# Fitting a Minibinder to an HxlR Family Transcriptional Regulator

A surface that mixes charged and nonpolar side chains poses two problems at once: a binder must cover the nonpolar groups without leaving buried charges unpaired. This site on an HxlR family transcriptional regulator from Actinomycetes is such a surface, with polar helices beside strands and a loop rich in valine and proline.

Target sequence: MTVGVPDSDRPRLGERDVFDKECPAHAILGKVTSRWGVLILAALLDGSMRYHVLRDRIGSISEKMLSQNLRTFTDYGLVERTVEPTVPPQVSYALTPIGHEAAEKLHGLLEWVSTRAEEIETFRLTNSPA

Starting minibinder, 82 residues: SKKELEQKKKDAKGYLEFFKRDKVLEDKEIKEIKKLAKEKKAKGIAKVLLKKIEEQPESEKEMYKKNLKVLEEFLKIVFKNQ

Every structure and binding outcome described here is computed rather than measured. Each variant is built on, and compared with, the current lead, the best design so far. Residues belong to the binder unless identified as the target's.

## 1. Valine in place of Asp11, glutamine in place of Glu60

When you put these replacements into the binder, predicted affinity falls. Asp11, in helix 1, only grazes target Val87 and Pro88, while Glu60, in helix 4, forms a salt bridge with target Arg81. The variant cannot be placed reliably. Neutralizing that bridge is a plausible cause, but neither replacement is isolated.

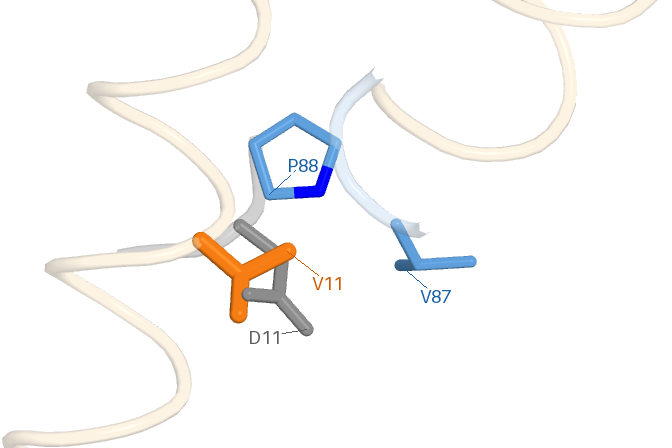
Valine in place of Asp11 near target Val87 and Pro88, with the old side chain gray, the new one orange and target residues blue. These views use one predicted model apiece and draw its polar contacts as dashes; a bond that most other predictions lack is treated as absent in the text.

## 2. Histidine in place of Arg21

It seems that this replacement is inconsequential for predicted binding. Like arginine, histidine in helix 1 rests against target Tyr51 and makes a backbone hydrogen bond with target Ser67. The salt bridge to target Glu63 becomes a hydrogen bond, and Lys20 takes up the bridge, perhaps compensating. The starting design remains the lead.

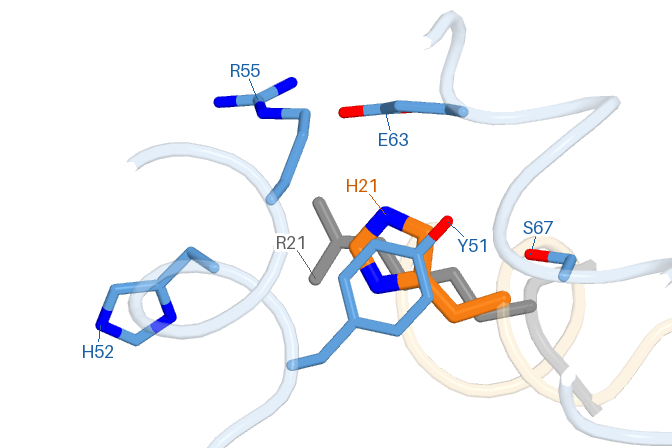
Histidine in place of Arg21, with target Tyr51, His52, Arg55, Glu63 and Ser67.

## 3. Serine in place of Asp11, aspartate in place of Glu60

This pair greatly weakens predicted binding, and no dependable arrangement of the complex emerges. Aspartate keeps the charge of Glu60 but is one carbon shorter, so it may struggle to reach target Arg81. The serine could also contribute.

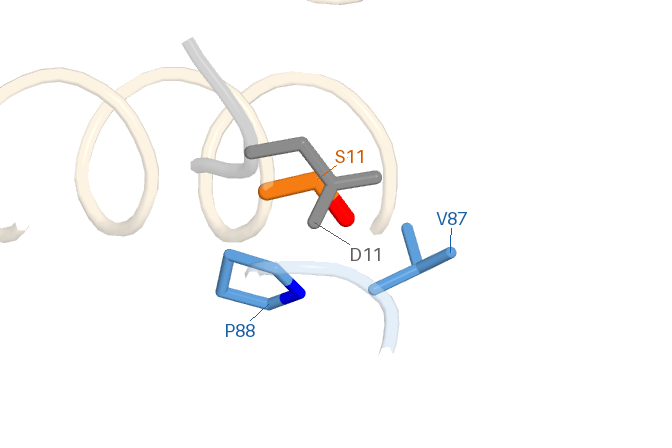
Serine in place of Asp11, with target Val87 and Pro88.

## 4. Glutamate in place of Asp11, asparagine in place of Gly14

For the modelled complex, this variant is a strongly affinity-reducing change. Gly14, in helix 1, lies just against target Pro88, where an added side chain might crowd the loop. With the variant's placement uncertain and Asp11 also replaced, crowding remains an inference.

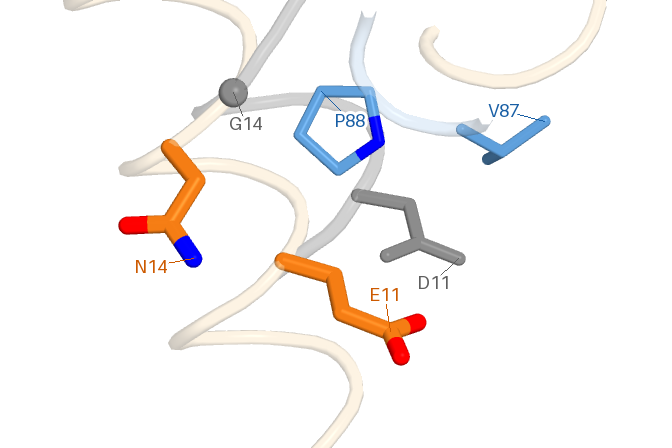
Glutamate in place of Asp11 and asparagine in place of Gly14, with target Val87 and Pro88.

## 5. Leucine in place of Tyr64

When you put leucine at this helix 4 position, predicted affinity drops and the binder's placement becomes uncertain. Tyr64 only brushes target Arg81, so its contacts do little to explain the loss.

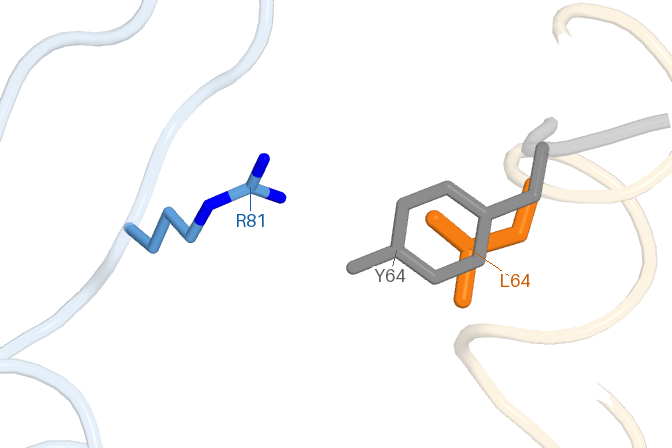
Leucine in place of Tyr64, with target Arg81.

## 6. Phenylalanine in place of Asn67

It seems that this replacement is favorable to predicted binding. Asn67, in helix 4, meets only target Pro89, whereas phenylalanine spans target Val83, Pro85 and Pro89. Asp11 also settles against target Val87. An aromatic ring probably suits this nonpolar patch better than an amide, which is costly to strip of water. This variant becomes the current lead.

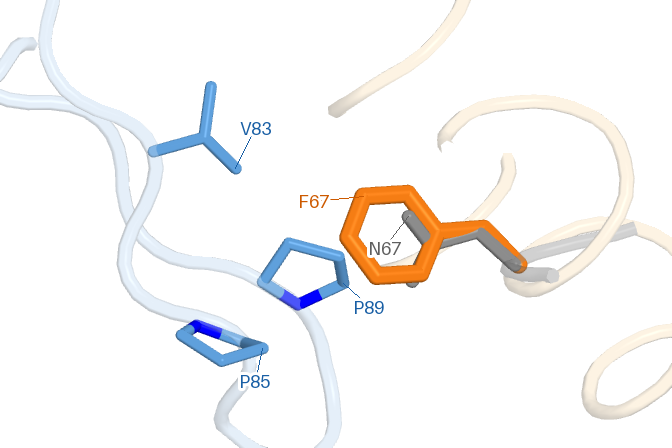
Phenylalanine in place of Asn67, with target Val83, Pro85 and Pro89.

## 7. Tryptophan in place of Tyr15, tyrosine in place of Phe18

These helix 1 replacements sharply weaken predicted binding. In the lead, Tyr15 covers target Val87, Pro88 and Pro89, and Phe18 lies against target Val83, Pro89 and Val91. The variant finds no convincing fit. A larger ring, a buried hydroxyl or both could disrupt this packing.

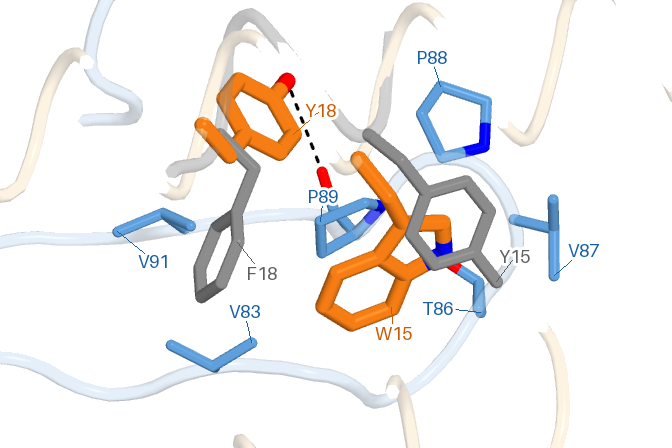
Tryptophan in place of Tyr15 and tyrosine in place of Phe18, with target Val83, Thr86 through Pro89, and Val91.

## 8. Isoleucine in place of Val24

In the modelled complex, this is an affinity-reducing change. Neither side chain at this loop position touches the target steadily, so the effect appears indirect. Although Met63 gains contact with target Pro85, Arg21 loses its salt bridge to target Glu63, and Lys23 leaves target Ser67.

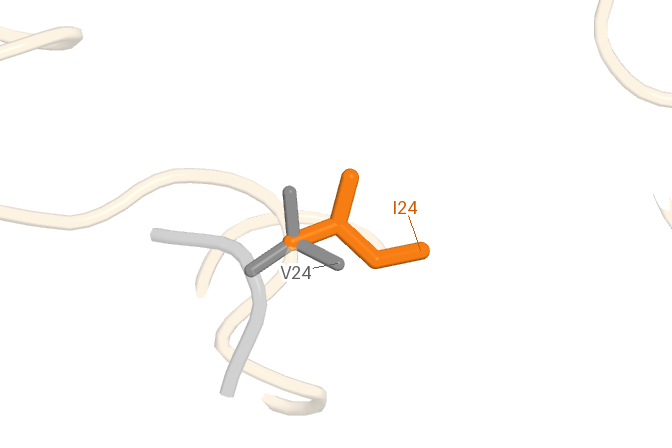
Isoleucine in place of Val24, with no target residue close enough to draw.

## 9. Lysine in place of Arg21, glutamine in place of Asp27

When you make both replacements, predicted affinity falls steeply, leaving no reliable binding geometry. Lysine preserves charge but may not reproduce arginine's fit against target Tyr51 and Glu63. Glutamine removes a helix 2 charge lying near target Lys64, which could also matter.

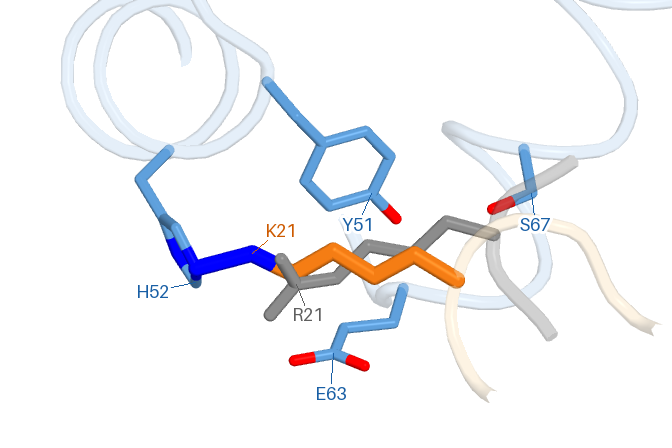
Lysine in place of Arg21, with target Tyr51, His52, Glu63 and Ser67.

## 10. Lysine in place of both Arg21 and Phe74

It seems that this pair is highly unfavorable to predicted binding, and the placement is again unresolved. Phe74, in helix 4, rests on target Val87, a poor partner for a charge. Lysine at position 21 recurs from the preceding variant, making it a suspect, though it is never tested alone.

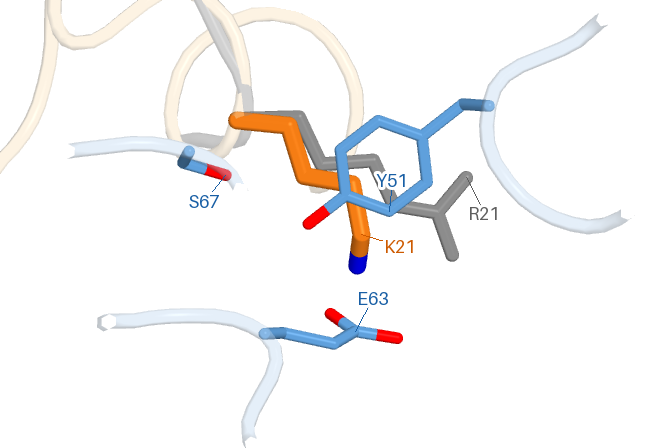
Lysine in place of Arg21, superimposed on the earlier design's pose, with target Tyr51, Glu63 and Ser67.

## 11. Histidine in place of Arg21, arginine in place of Phe74

This combination strengthens predicted binding and becomes the current lead. His21 keeps the contacts with target Tyr51 and Ser67, and both touches and hydrogen-bonds to target Glu63. Glu17 no longer sits near that like charge, possibly easing repulsion. Arg74 merely grazes target Val87, suggesting that the ring there is dispensable. Histidine alone is neutral in the starting design, but that background differs, so neither replacement earns sole credit.

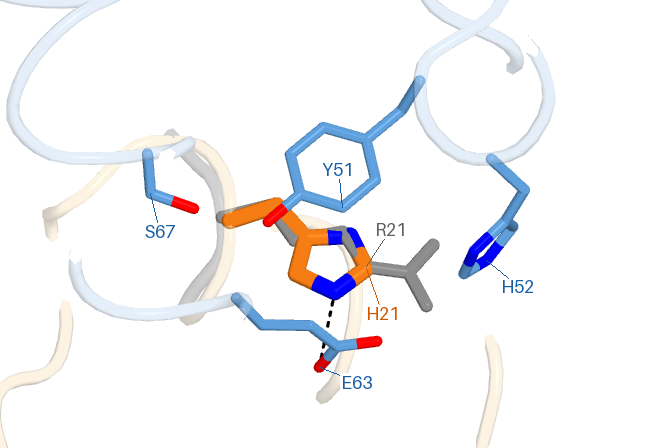
Histidine in place of Arg21, with target Tyr51, His52, Glu63 and Ser67.

## 12. Tyrosine in place of Glu60, glutamine in place of Met63

For the modelled complex, this is a strongly affinity-reducing change. Tyr60 lies against target Arg71 and Arg81 but cannot form a salt bridge. Gln63 retains methionine's contact with target Val83 using a more polar side chain. Phe18, His21 and Asp22 also lose some packing, suggesting a wider loosening.

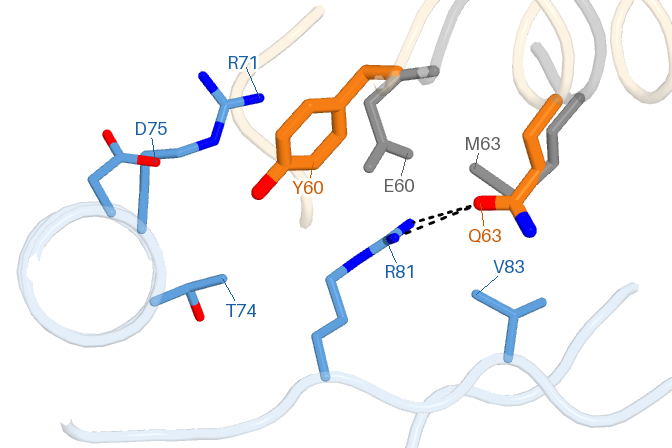
Tyrosine in place of Glu60 and glutamine in place of Met63, with target Arg71, Arg81 and Val83.

## 13. Glutamate in place of Asp22, threonine in place of Gln56

When you introduce this pair, predicted affinity falls. Glu22, in helix 1, keeps the salt bridge to target Arg81, but both it and loop position 56 lose their hydrogen bonds to target Arg71. His21 shifts from target Glu63 and Ser67 toward target Val91 and Tyr93. The rearranged polar network probably fits less well.

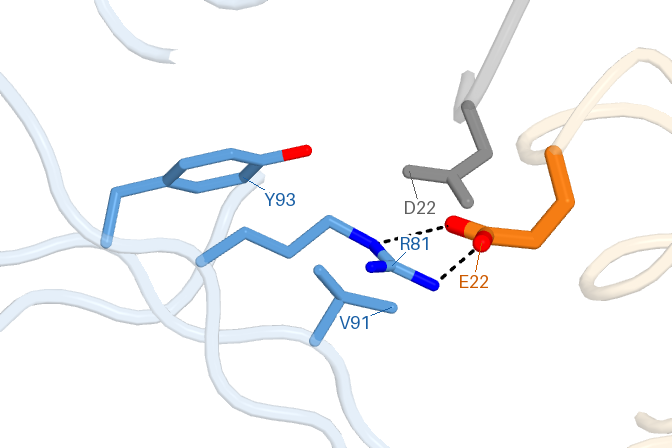
Glutamate in place of Asp22, with target Arg81, Val91 and Tyr93.

## 14. Tyrosine in place of Glu60

It seems that this replacement alone is unfavorable to predicted binding. Tyrosine still touches target Arg81, but packing apparently cannot substitute for the salt bridge. The loss is smaller than in variant 12, implying that Gln63 adds to the damage there.

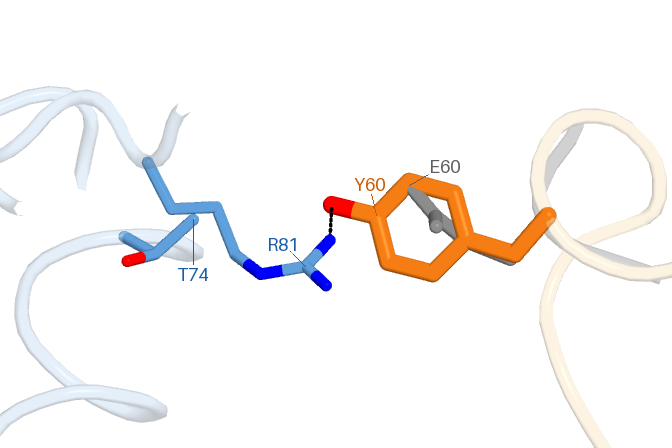
Tyrosine in place of Glu60, with target Thr74 and Arg81.

## 15. Valine in place of Lys23, glutamate in place of Lys76

Together these replacements strengthen predicted binding, and both enter the current lead. Lys23, in helix 1, lies against target Ser67, Gln68 and Arg71, whereas valine only skims the arginine. Val24 now reaches target Ser67, and Glu26 forms a salt bridge with target Lys64, although Phe18 and His21 give up some contact. Position 76, in helix 4, has no lasting target contact in either form. Less positive charge may suit this basic stretch of the target, but the two effects cannot be separated.

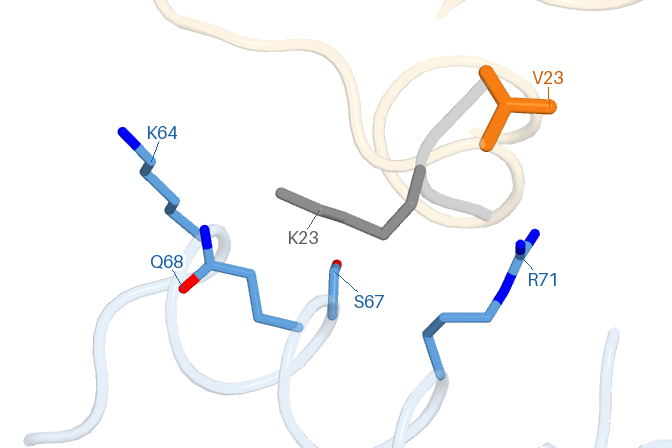
Valine in place of Lys23, with target Lys64, Ser67, Gln68 and Arg71.

## 16. Isoleucine in place of Val24, leucine in place of Tyr64

In the modelled complex, this variant is affinity-reducing. Ile24 adds target Arg71 to valine's contacts with target Ser67 and Gln68. However, Leu64 loses the hydrogen bond that tyrosine now makes to target Arg81, and Asp22 loses its packing there. These losses may outweigh the gain, and each replacement is also unfavorable alone in an earlier lead.

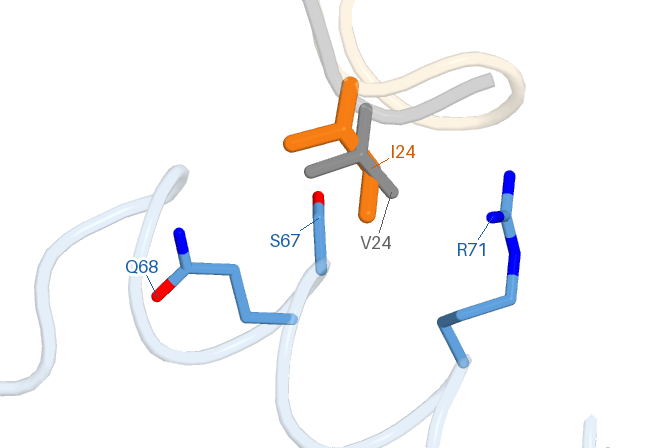
Isoleucine in place of Val24, with target Ser67, Gln68 and Arg71.

## 17. Glutamate in place of Asp22

When you put glutamate here alone, predicted affinity falls. It keeps aspartate's contacts with target Arg71 and Arg81 and adds a hydrogen bond to target Tyr93, but Tyr64 loses its bond to target Arg81. The longer side chain may disturb the arrangement around that arginine.

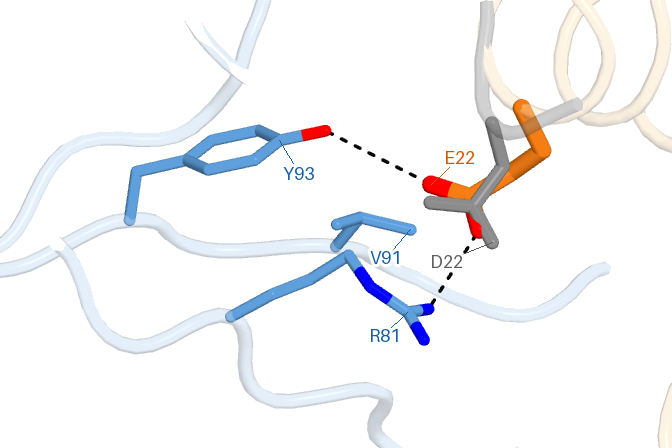
Glutamate in place of Asp22, with target Arg81, Val91 and Tyr93.

## What the target wants from a binder

The overall best design is variant 15, with a confidently modelled interface and far better predicted binding than the start. It carries His21, Val23, Phe67, Arg74 and Glu76.

Final sequence: SKKELEQKKKDAKGYLEFFKHDVVLEDKEIKEIKKLAKEKKAKGIAKVLLKKIEEQPESEKEMYKKFLKVLEERLEIVFKNQ

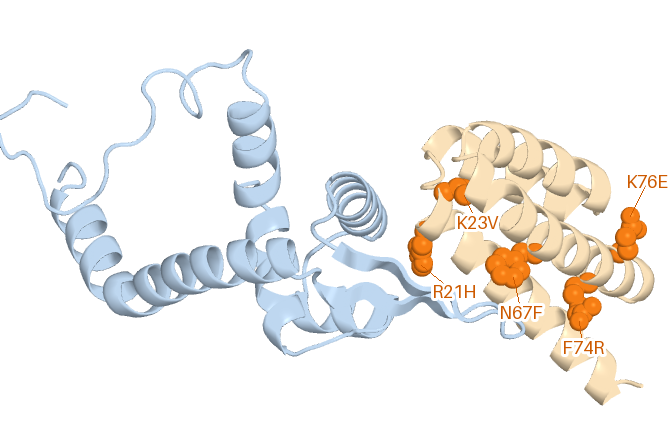
The final complex, with the target pale blue, the binder pale orange and side chains that differ from the start as orange spheres.

The predictions favor aromatic rings over the target's valine and proline patch: Tyr15, Phe18 and Phe67, the last being the only gain traced to a single replacement. Around target Arg81 they favor a short acid at position 22, a longer acid at 60 and a hydrogen-bonding tyrosine at 64. Along the target's helices, the favored design pairs Lys20 and His21 with target Glu63, Glu26 with target Lys64, and Gln56 with target Arg71, while compact Val24 rests against target Ser67 and Gln68.

The predictions disfavor lengthening Asp22, enlarging Val24, trading Glu60 for tyrosine and trading Tyr64 for leucine. Asparagine at 14, tryptophan at 15, tyrosine at 18, lysine at 21 and glutamine at 63 also merit caution, though each is tested only alongside another replacement.